# Redesigning a nanobody against cofilin

The target was cofilin, from saccharomyceta: MSRSGVAVADESMKAFNDLKLGKKYKFVLYGLNDSKTEIIVKETSDAQDYDAFLEKLPEDDCLYAVYDFEYEIGGNEGKRSKIIFYTWSPDTAPVRAKMVYASSKDALRRALNGVSTDIQGTDFSEVAYESVLDRVSKGAGSH

The starting nanobody, numbered sequentially along its chain: DVQLVESGGGLVQPGGSLRLSCAASESTLSLYVMAWYRQGPGEQRELVAVIDKSGGTDYADSVKGRFTISRDNAKNMVYLLMSNLRPEDTAVYYCNRLNPGPWGQGTQVTVSS

The two are predicted to dock like this:
Amino acid sequence: MSRSGVAVADESMKAFNDLKLGKKYKFVLYGLNDSKTEIIVKETSDAQDYDAFLEKLPEDDCLYAVYDFEYEIGGNEGKRSKIIFYTWSPDTAPVRAKMVYASSKDALRRALNGVSTDIQGTDFSEVAYESVLDRVSKGAGSH
Amino acid sequence: DVQLVESGGGLVQPGGSLRLSCAASESTLSLYVMAWYRQGPGEQRELVAVIDKSGGTDYADSVKGRFTISRDNAKNMVYLLMSNLRPEDTAVYYCNRLNPGPWGQGTQVTVSS
Repeated sequence: MSRSGVAVADESMKAFNDLKLGKKYKFVLYGLNDSKTEIIVKETSDAQDYDAFLEKLPEDDCLYAVYDFEYEIGGNEGKRSKIIFYTWSPDTAPVRAKMVYASSKDALRRALNGVSTDIQGTDFSEVAYESVLDRVSKGAGSH
Repeated sequence: DVQLVESGGGLVQPGGSLRLSCAASESTLSLYVMAWYRQGPGEQRELVAVIDKSGGTDYADSVKGRFTISRDNAKNMVYLLMSNLRPEDTAVYYCNRLNPGPWGQGTQVTVSS
């Protein structure tokens, strides 16, 4: 696994715990600071609409995200939730950004306890609601 | 998942050159941003080179100017040309997607001083 020497800011850990334990945020966006030495919080949100999250993903740059994804298993089972970690690395991002974010991912991912699903998004179809729902609810014989 | 097979490593003198190859049996590598990683003795694995789907490349500072990553999509191969090798380049080298899946066995490169 590659090493970039990147640290995870205390604020980044606090935002994750506020999402996971406090249910304060629906999603948190992360990125590197200007000097590429630290993973910081870029944005937090309690917006419940998944499209609000998708609107935050840049077409020409990379970021990381966590999302508290709610879904239903069977009509009478009630709702479930899973914490999803995203690596957003669109094809149109600069290759330097792709490299730096890839080499820094593990520093953040290892610090985030309780993530159940990792998703790499290179285009919006890979992170669309239905794609994510399939990933978190996948069973045998899926359509 | 896909098993990646690295080859081309060996023992070389400082200043020498090697070309590493990466093959996959079931995966179409052209669908991915591909990369080379290395792990030296007692060290963590590090990313050394990346090539995106359009052929854009970037390198770790420690190898820039000496290593060249390339891909041949028709042969489903990724390569790492290593020139002007130094003892500190001694490592097991691995290829993988930039967001890596399962690791192969790697190929040992030893640069003897």

All structures and binding outcomes here were computed, and none has been checked by experiment.

Mutant 1. Per the model, D58L in the nanobody's CDR2, together with N99S in CDR3, probably impaired recognition of cofilin severely. In the parent, here the starting design, Asp58 formed a salt bridge with cofilin's Arg96 and lay against its Val95, Arg96 and Met99, while Asn99 hydrogen-bonded to cofilin's Gln120. Leucine cannot pair with a charge, and the shorter serine may not have reached its partner. The mutant could not be placed reliably on the target, and either substitution could have been responsible.

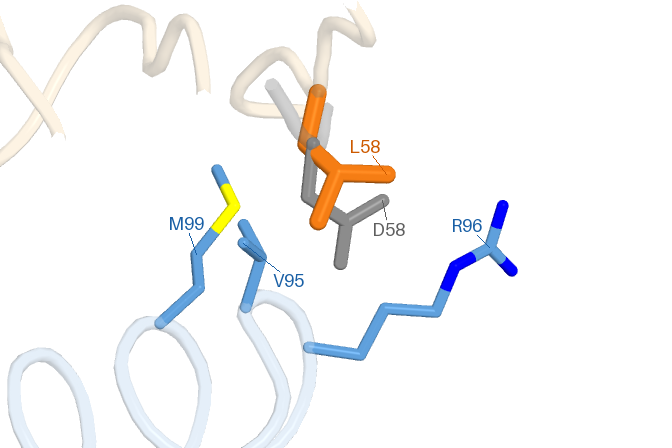
D58L beside cofilin's Val95, Arg96 and Met99, with the old side chain in gray, the new one in orange and target residues in blue. The close-ups each come from a single predicted structure, whose polar contacts are dashed; the text goes by what most predictions agree on, which may be fewer bonds.

Mutant 2. With G56Y and D58V, both in CDR2, the predicted hold on cofilin was far looser than the parent's. Gly56 had only grazed cofilin's Val95, and tyrosine put a large ring where there had been no side chain. Valine at 58 removed the charge facing cofilin's Arg96. Crowding and the loss of that salt bridge were both plausible causes, but no dependable structure emerged to separate them.

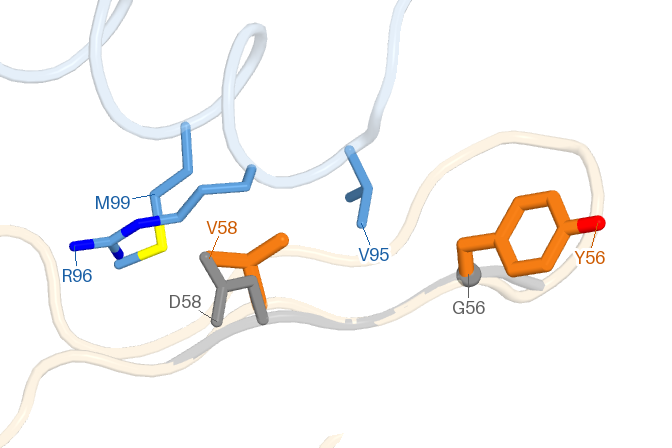
G56Y and D58V, overlaid on the parent's pose, with cofilin's Val95, Arg96 and Met99.

Mutant 3. With D52K and D58Q in CDR2, affinity was expected to fall sharply. The parent's Asp52 rested against cofilin's Val95 and formed a salt bridge with its Lys98, so this loop offered two acids to two basic residues on a target helix. The mutant reversed one charge and neutralized the other, which probably undid that match.

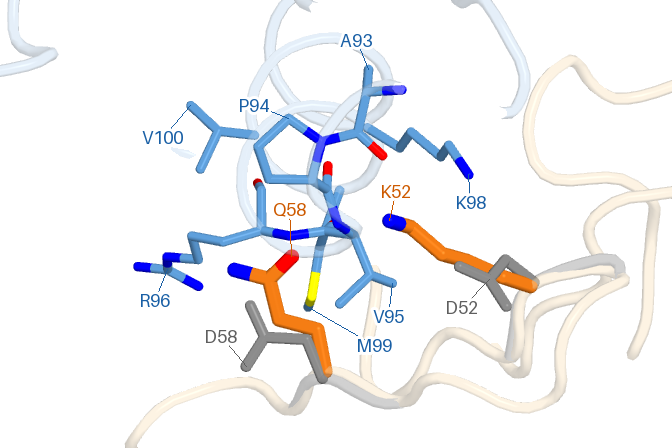
D52K and D58Q, overlaid on the parent's pose, near cofilin's Val95, Arg96, Lys98 and Met99.

Mutant 4. The affinity of the mutant carrying D52K and N99S was estimated to be far below the parent's. Asp58 was left intact this time, but Lys52 would still have brought a positive charge up to cofilin's Lys98. Repulsion was a reasonable explanation, although Ser99 may also have cost the hydrogen bond to cofilin's Gln120.

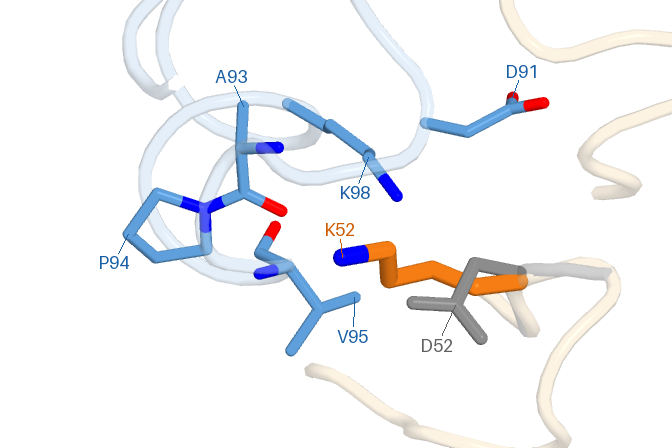
D52K, overlaid on the parent's pose, near cofilin's Asp91, Val95 and Lys98.

Mutant 5. According to the model, D52E alone probably did great harm to recognition. Glutamate keeps aspartate's negative charge and adds just one methylene group, yet no convincing bound arrangement was found. Charge alone was evidently insufficient. Among this parent's neighboring side chains, the longer acid may have fitted poorly against cofilin's Val95 and Lys98.

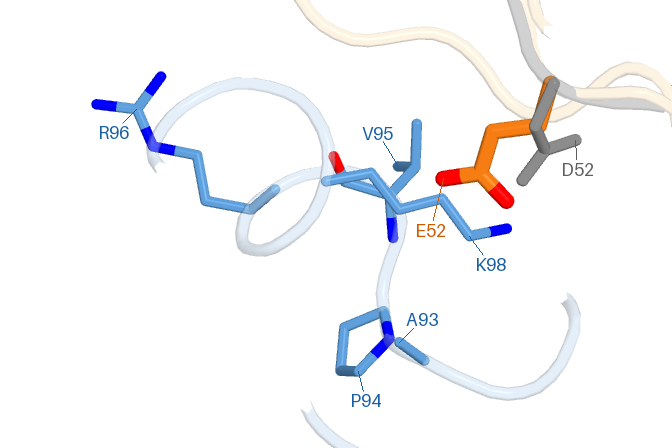
D52E, overlaid on the parent's pose, near cofilin's Val95, Arg96 and Lys98.

Mutant 6. Judged against the parent, the CDR2 pair D52P and G56T gave a much looser modelled grip. Proline removed the acid that had paired with cofilin's Lys98, and threonine added a branched side chain near its Val95. Both substitutions also restrict the backbone, so a change in loop shape may have contributed.

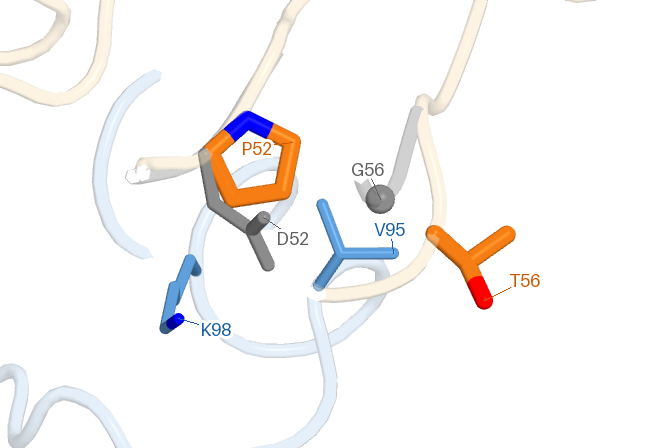
D52P and G56T, overlaid on the parent's pose, with cofilin's Val95 and Lys98.

Mutant 7. With D58F alone, affinity was predicted to drop steeply. An aromatic ring might seem a good neighbor for cofilin's Val95 and Met99, both of which Asp58 had touched. It could not replace the salt bridge to cofilin's Arg96, however, and the result suggested that extra hydrophobic surface here was a poor trade for the charge.

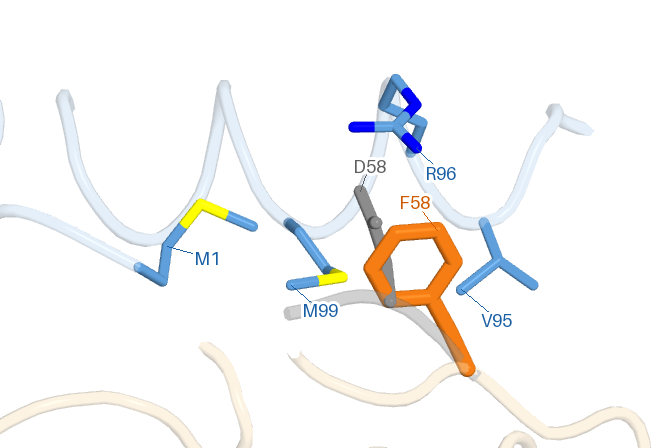
D58F with cofilin's Met1, Val95, Arg96 and Met99.

Mutant 8. The D58Q mutant's estimated affinity was much lower than the parent's. Glutamine is polar and can hydrogen-bond to arginine, making it a gentler replacement than phenylalanine, but it is neutral and longer than aspartate. Since two such different side chains both fared badly, the simplest inference was that position 58 needed its negative charge opposite cofilin's Arg96.

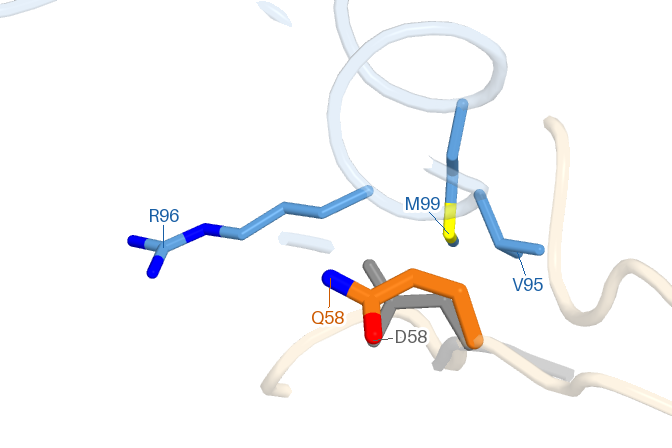
D58Q with cofilin's Val95, Arg96 and Met99.

Mutant 9. Per the model, D58N in CDR2 with L98Y in CDR3 probably weakened recognition a great deal. Asparagine nearly preserves aspartate's shape while dropping its charge. The nanobody's Leu98 had nestled against cofilin's Lys98 and Ala102, where tyrosine may have been too bulky. The outcome fitted a need for charge at 58, though the second substitution kept this from being a clean test.

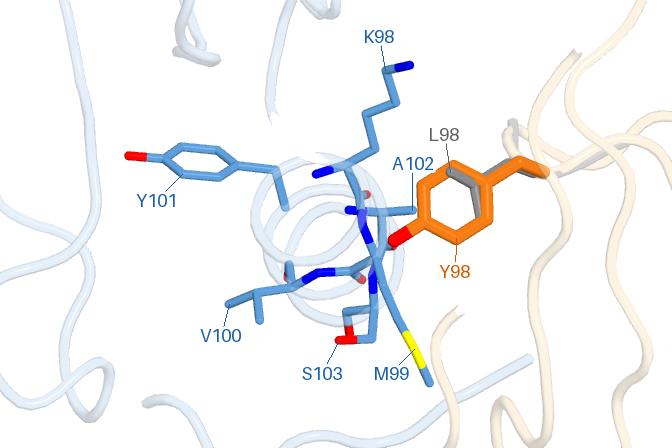
L98Y, overlaid on the parent's pose, beside cofilin's Lys98 through Ser103.

Mutant 10. Compared with the parent, the mutant with D52W and N99Y had a far looser predicted hold. Two small polar residues became large aromatics. Tryptophan gave up the salt bridge to cofilin's Lys98, and tyrosine was unlikely to reproduce the geometry of asparagine's hydrogen bond to cofilin's Gln120. The modelled complex was too uncertain to show what either ring did instead.

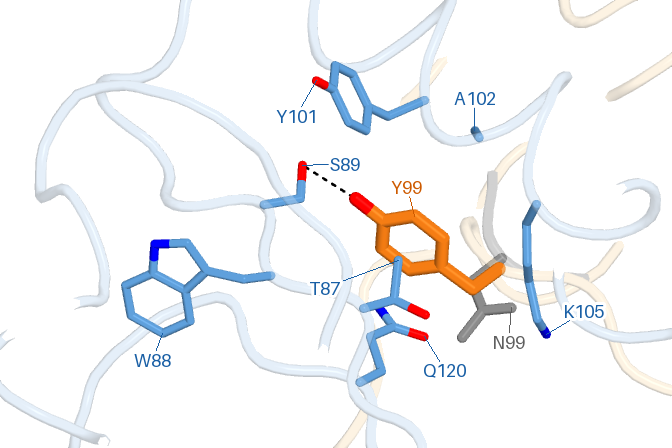
N99Y among cofilin residues including Thr87, Ala102, Lys105 and Gln120.

Mutant 11. With G56Y and N99A, a large decrease in affinity was expected. Both CDR2 acids remained, so keeping them was no guarantee. Alanine lacks the amide with which Asn99 could hydrogen-bond to cofilin's Gln120, while Tyr56 may have crowded cofilin's Val95 or strained its own loop. The blame could not be divided between them.

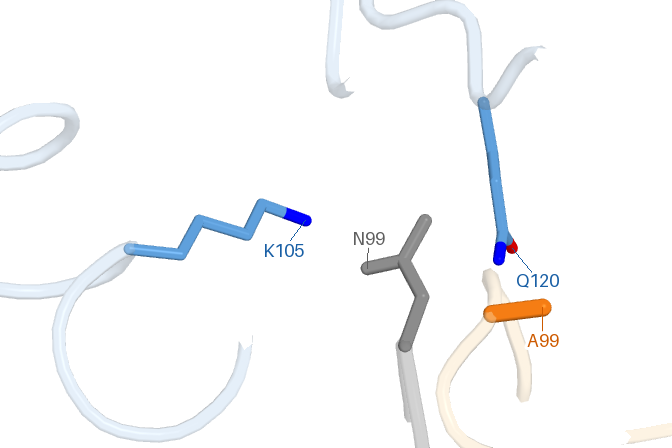
N99A, overlaid on the parent's pose, with cofilin's Lys105 and Gln120.

Mutant 12. The affinity of the CDR3 mutant N99D was estimated to lie well below the parent's, a large loss. Aspartate is about the size of asparagine, but it is charged and its side chain cannot donate a hydrogen bond. This suggested that the contact with cofilin's Gln120 depended on a neutral amide, or that a charge was costly to bury there. The starting design remained the parent.

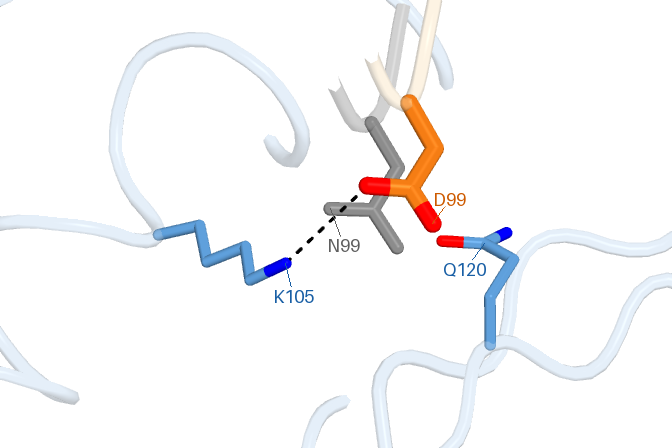
N99D with cofilin's Lys105 and Gln120.

Mutant 13. According to the model, V50L with D52E, both in CDR2, probably enhanced recognition. Val50 had leaned only on cofilin's Met99, whereas the longer Leu50 reached its Val95 and Lys98 too. Glu52 kept the contact with Val95 and the salt bridge to Lys98. Since D52E alone had fared badly, V50L appeared to make the difference, perhaps by supplying packing that accommodated the longer acid. In the framework, Glu43 gained a salt bridge to cofilin's Arg3, Gln44 moved its hydrogen bond from Arg3 to cofilin's Arg110, and Leu47 reached cofilin's Ala102. The nanobody's Lys53 and Asp58 lost their packing against the target's Asp91 and Val95, respectively. This mutant became the parent, carrying both substitutions forward.

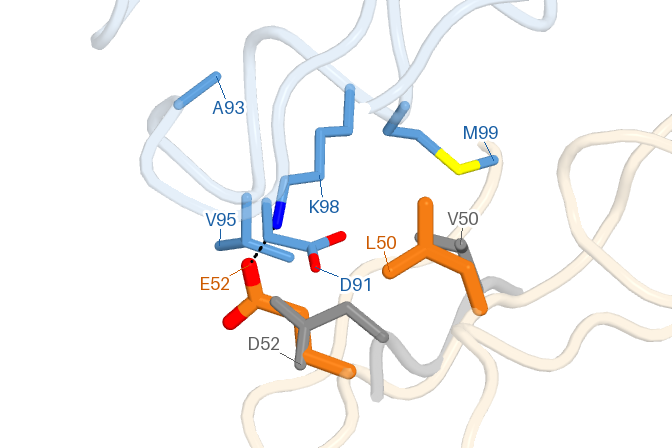
V50L and D52E with cofilin's Asp91, Ala93, Val95, Lys98 and Met99.

Mutant 14. Judged against the new parent, L50W in CDR2 with P100L in CDR3 left the computed hold much looser. Leu50 had fitted against cofilin's Val95, Lys98 and Met99, and tryptophan's rigid double ring may have overfilled that space. Pro100 had only brushed cofilin's Gln120, but replacing it could have altered the loop. Neither substitution was kept.

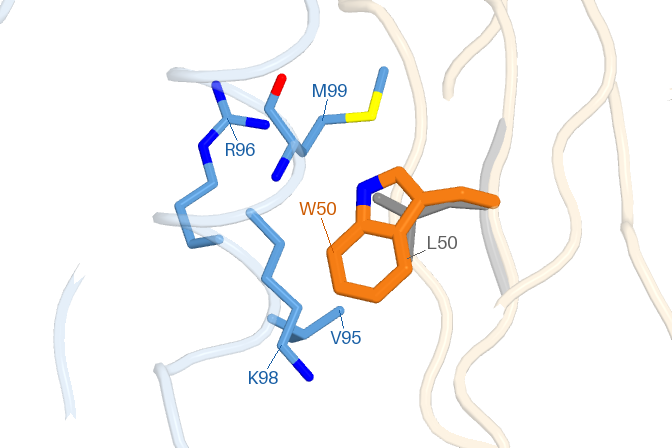
L50W, overlaid on the parent's pose, with cofilin's Val95, Arg96, Lys98 and Met99.

Mutant 15. With N99R in CDR3, affinity was predicted to decrease greatly. The parent's Asn99 still lay against cofilin's Gln120 and hydrogen-bonded to it. Arginine can donate hydrogen bonds, but it is much longer and positively charged. Single substitutions of either charge had now done poorly here, pointing to a preference for a compact, neutral amide.

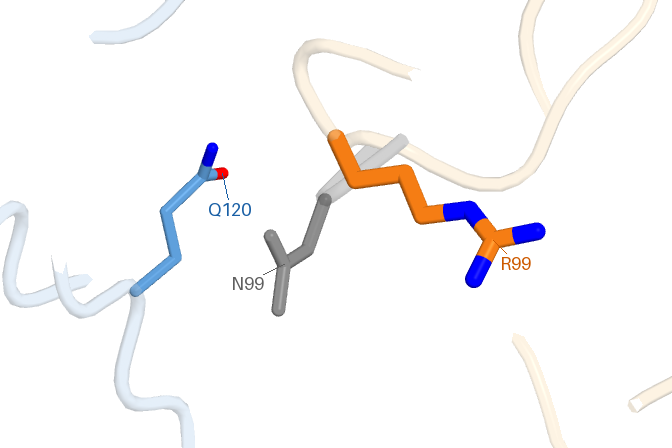
N99R, overlaid on the parent's pose, with cofilin's Gln120.

Mutant 16. The affinity of the CDR3 mutant P100Q was estimated to be higher than the parent's. Like proline, Gln100 made only glancing contact with cofilin's Gln120, so its own contacts did not explain the gain. Elsewhere, Asn99 settled against cofilin's Ala102 and Lys53 regained its packing with cofilin's Asp91, while Leu50 lost its contact with cofilin's Val95. Removing proline's backbone constraint may have let CDR3 seat itself better. The substitution was kept.

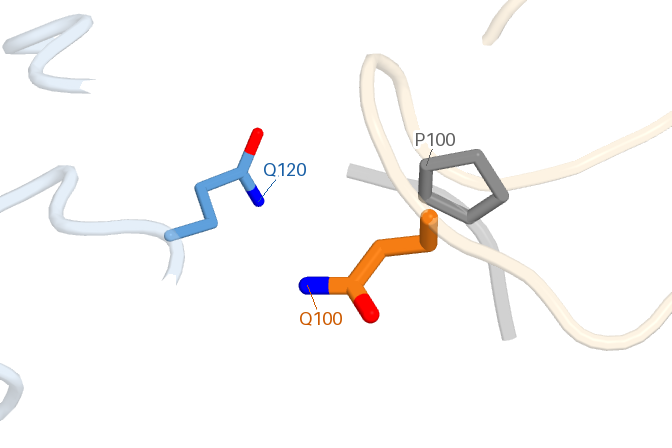
P100Q with cofilin's Gln120.

The best design overall combined V50L, D52E and P100Q, and was predicted to bind far better than the starting nanobody, with a confidently modelled interface. Its sequence was: DVQLVESGGGLVQPGGSLRLSCAASESTLSLYVMAWYRQGPGEQRELVALIEKSGGTDYADSVKGRFTISRDNAKNMVYLLMSNLRPEDTAVYYCNRLNQGPWGQGTQVTVSS

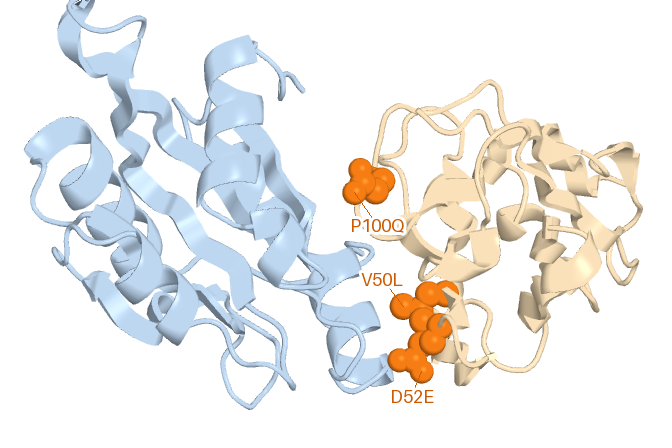
The final complex, with cofilin in pale blue, the nanobody in pale orange and the side chains that differ from the start as orange spheres.

Taken together, the predictions favored a binder that covered cofilin's helical stretch from Val95 to Ala102 with medium-sized hydrophobic side chains and matched the charges around it. In the final model, the nanobody's Leu47, Leu50 and Leu98 shared the packing against the target's Lys98, Met99 and Ala102. In CDR2, Glu52, Lys53 and Asp58 paired with cofilin's Lys98, Asp91 and Arg96, respectively. Glutamate at 52 was favored only alongside leucine at 50.

In CDR3, the predictions favored asparagine at 99, which touched cofilin's Thr87 and Ala102, hydrogen-bonded to its Gln120 and made a backbone hydrogen bond with its Lys105. Glutamine was preferred to proline at the adjacent position 100. Further polar contacts, none probed by substitution, ran from Arg97 to cofilin's Glu126, from the framework's Glu43 and Glu46 to cofilin's Arg3, and from Gln44 to cofilin's Arg110. The nanobody's Lys64 sat near the like charge of cofilin's Arg96, a possible remaining liability.

The predictions argued most clearly against neutralizing Asp58 or putting a charge at 99. Losing the acid at 52 and placing large aromatics at 50, 56 or 98 also looked unfavorable, though those changes were seen only in double mutants. What the model favored was snug aliphatic packing on the helix, acids opposite its two basic residues, and a small neutral amide facing cofilin's Gln120.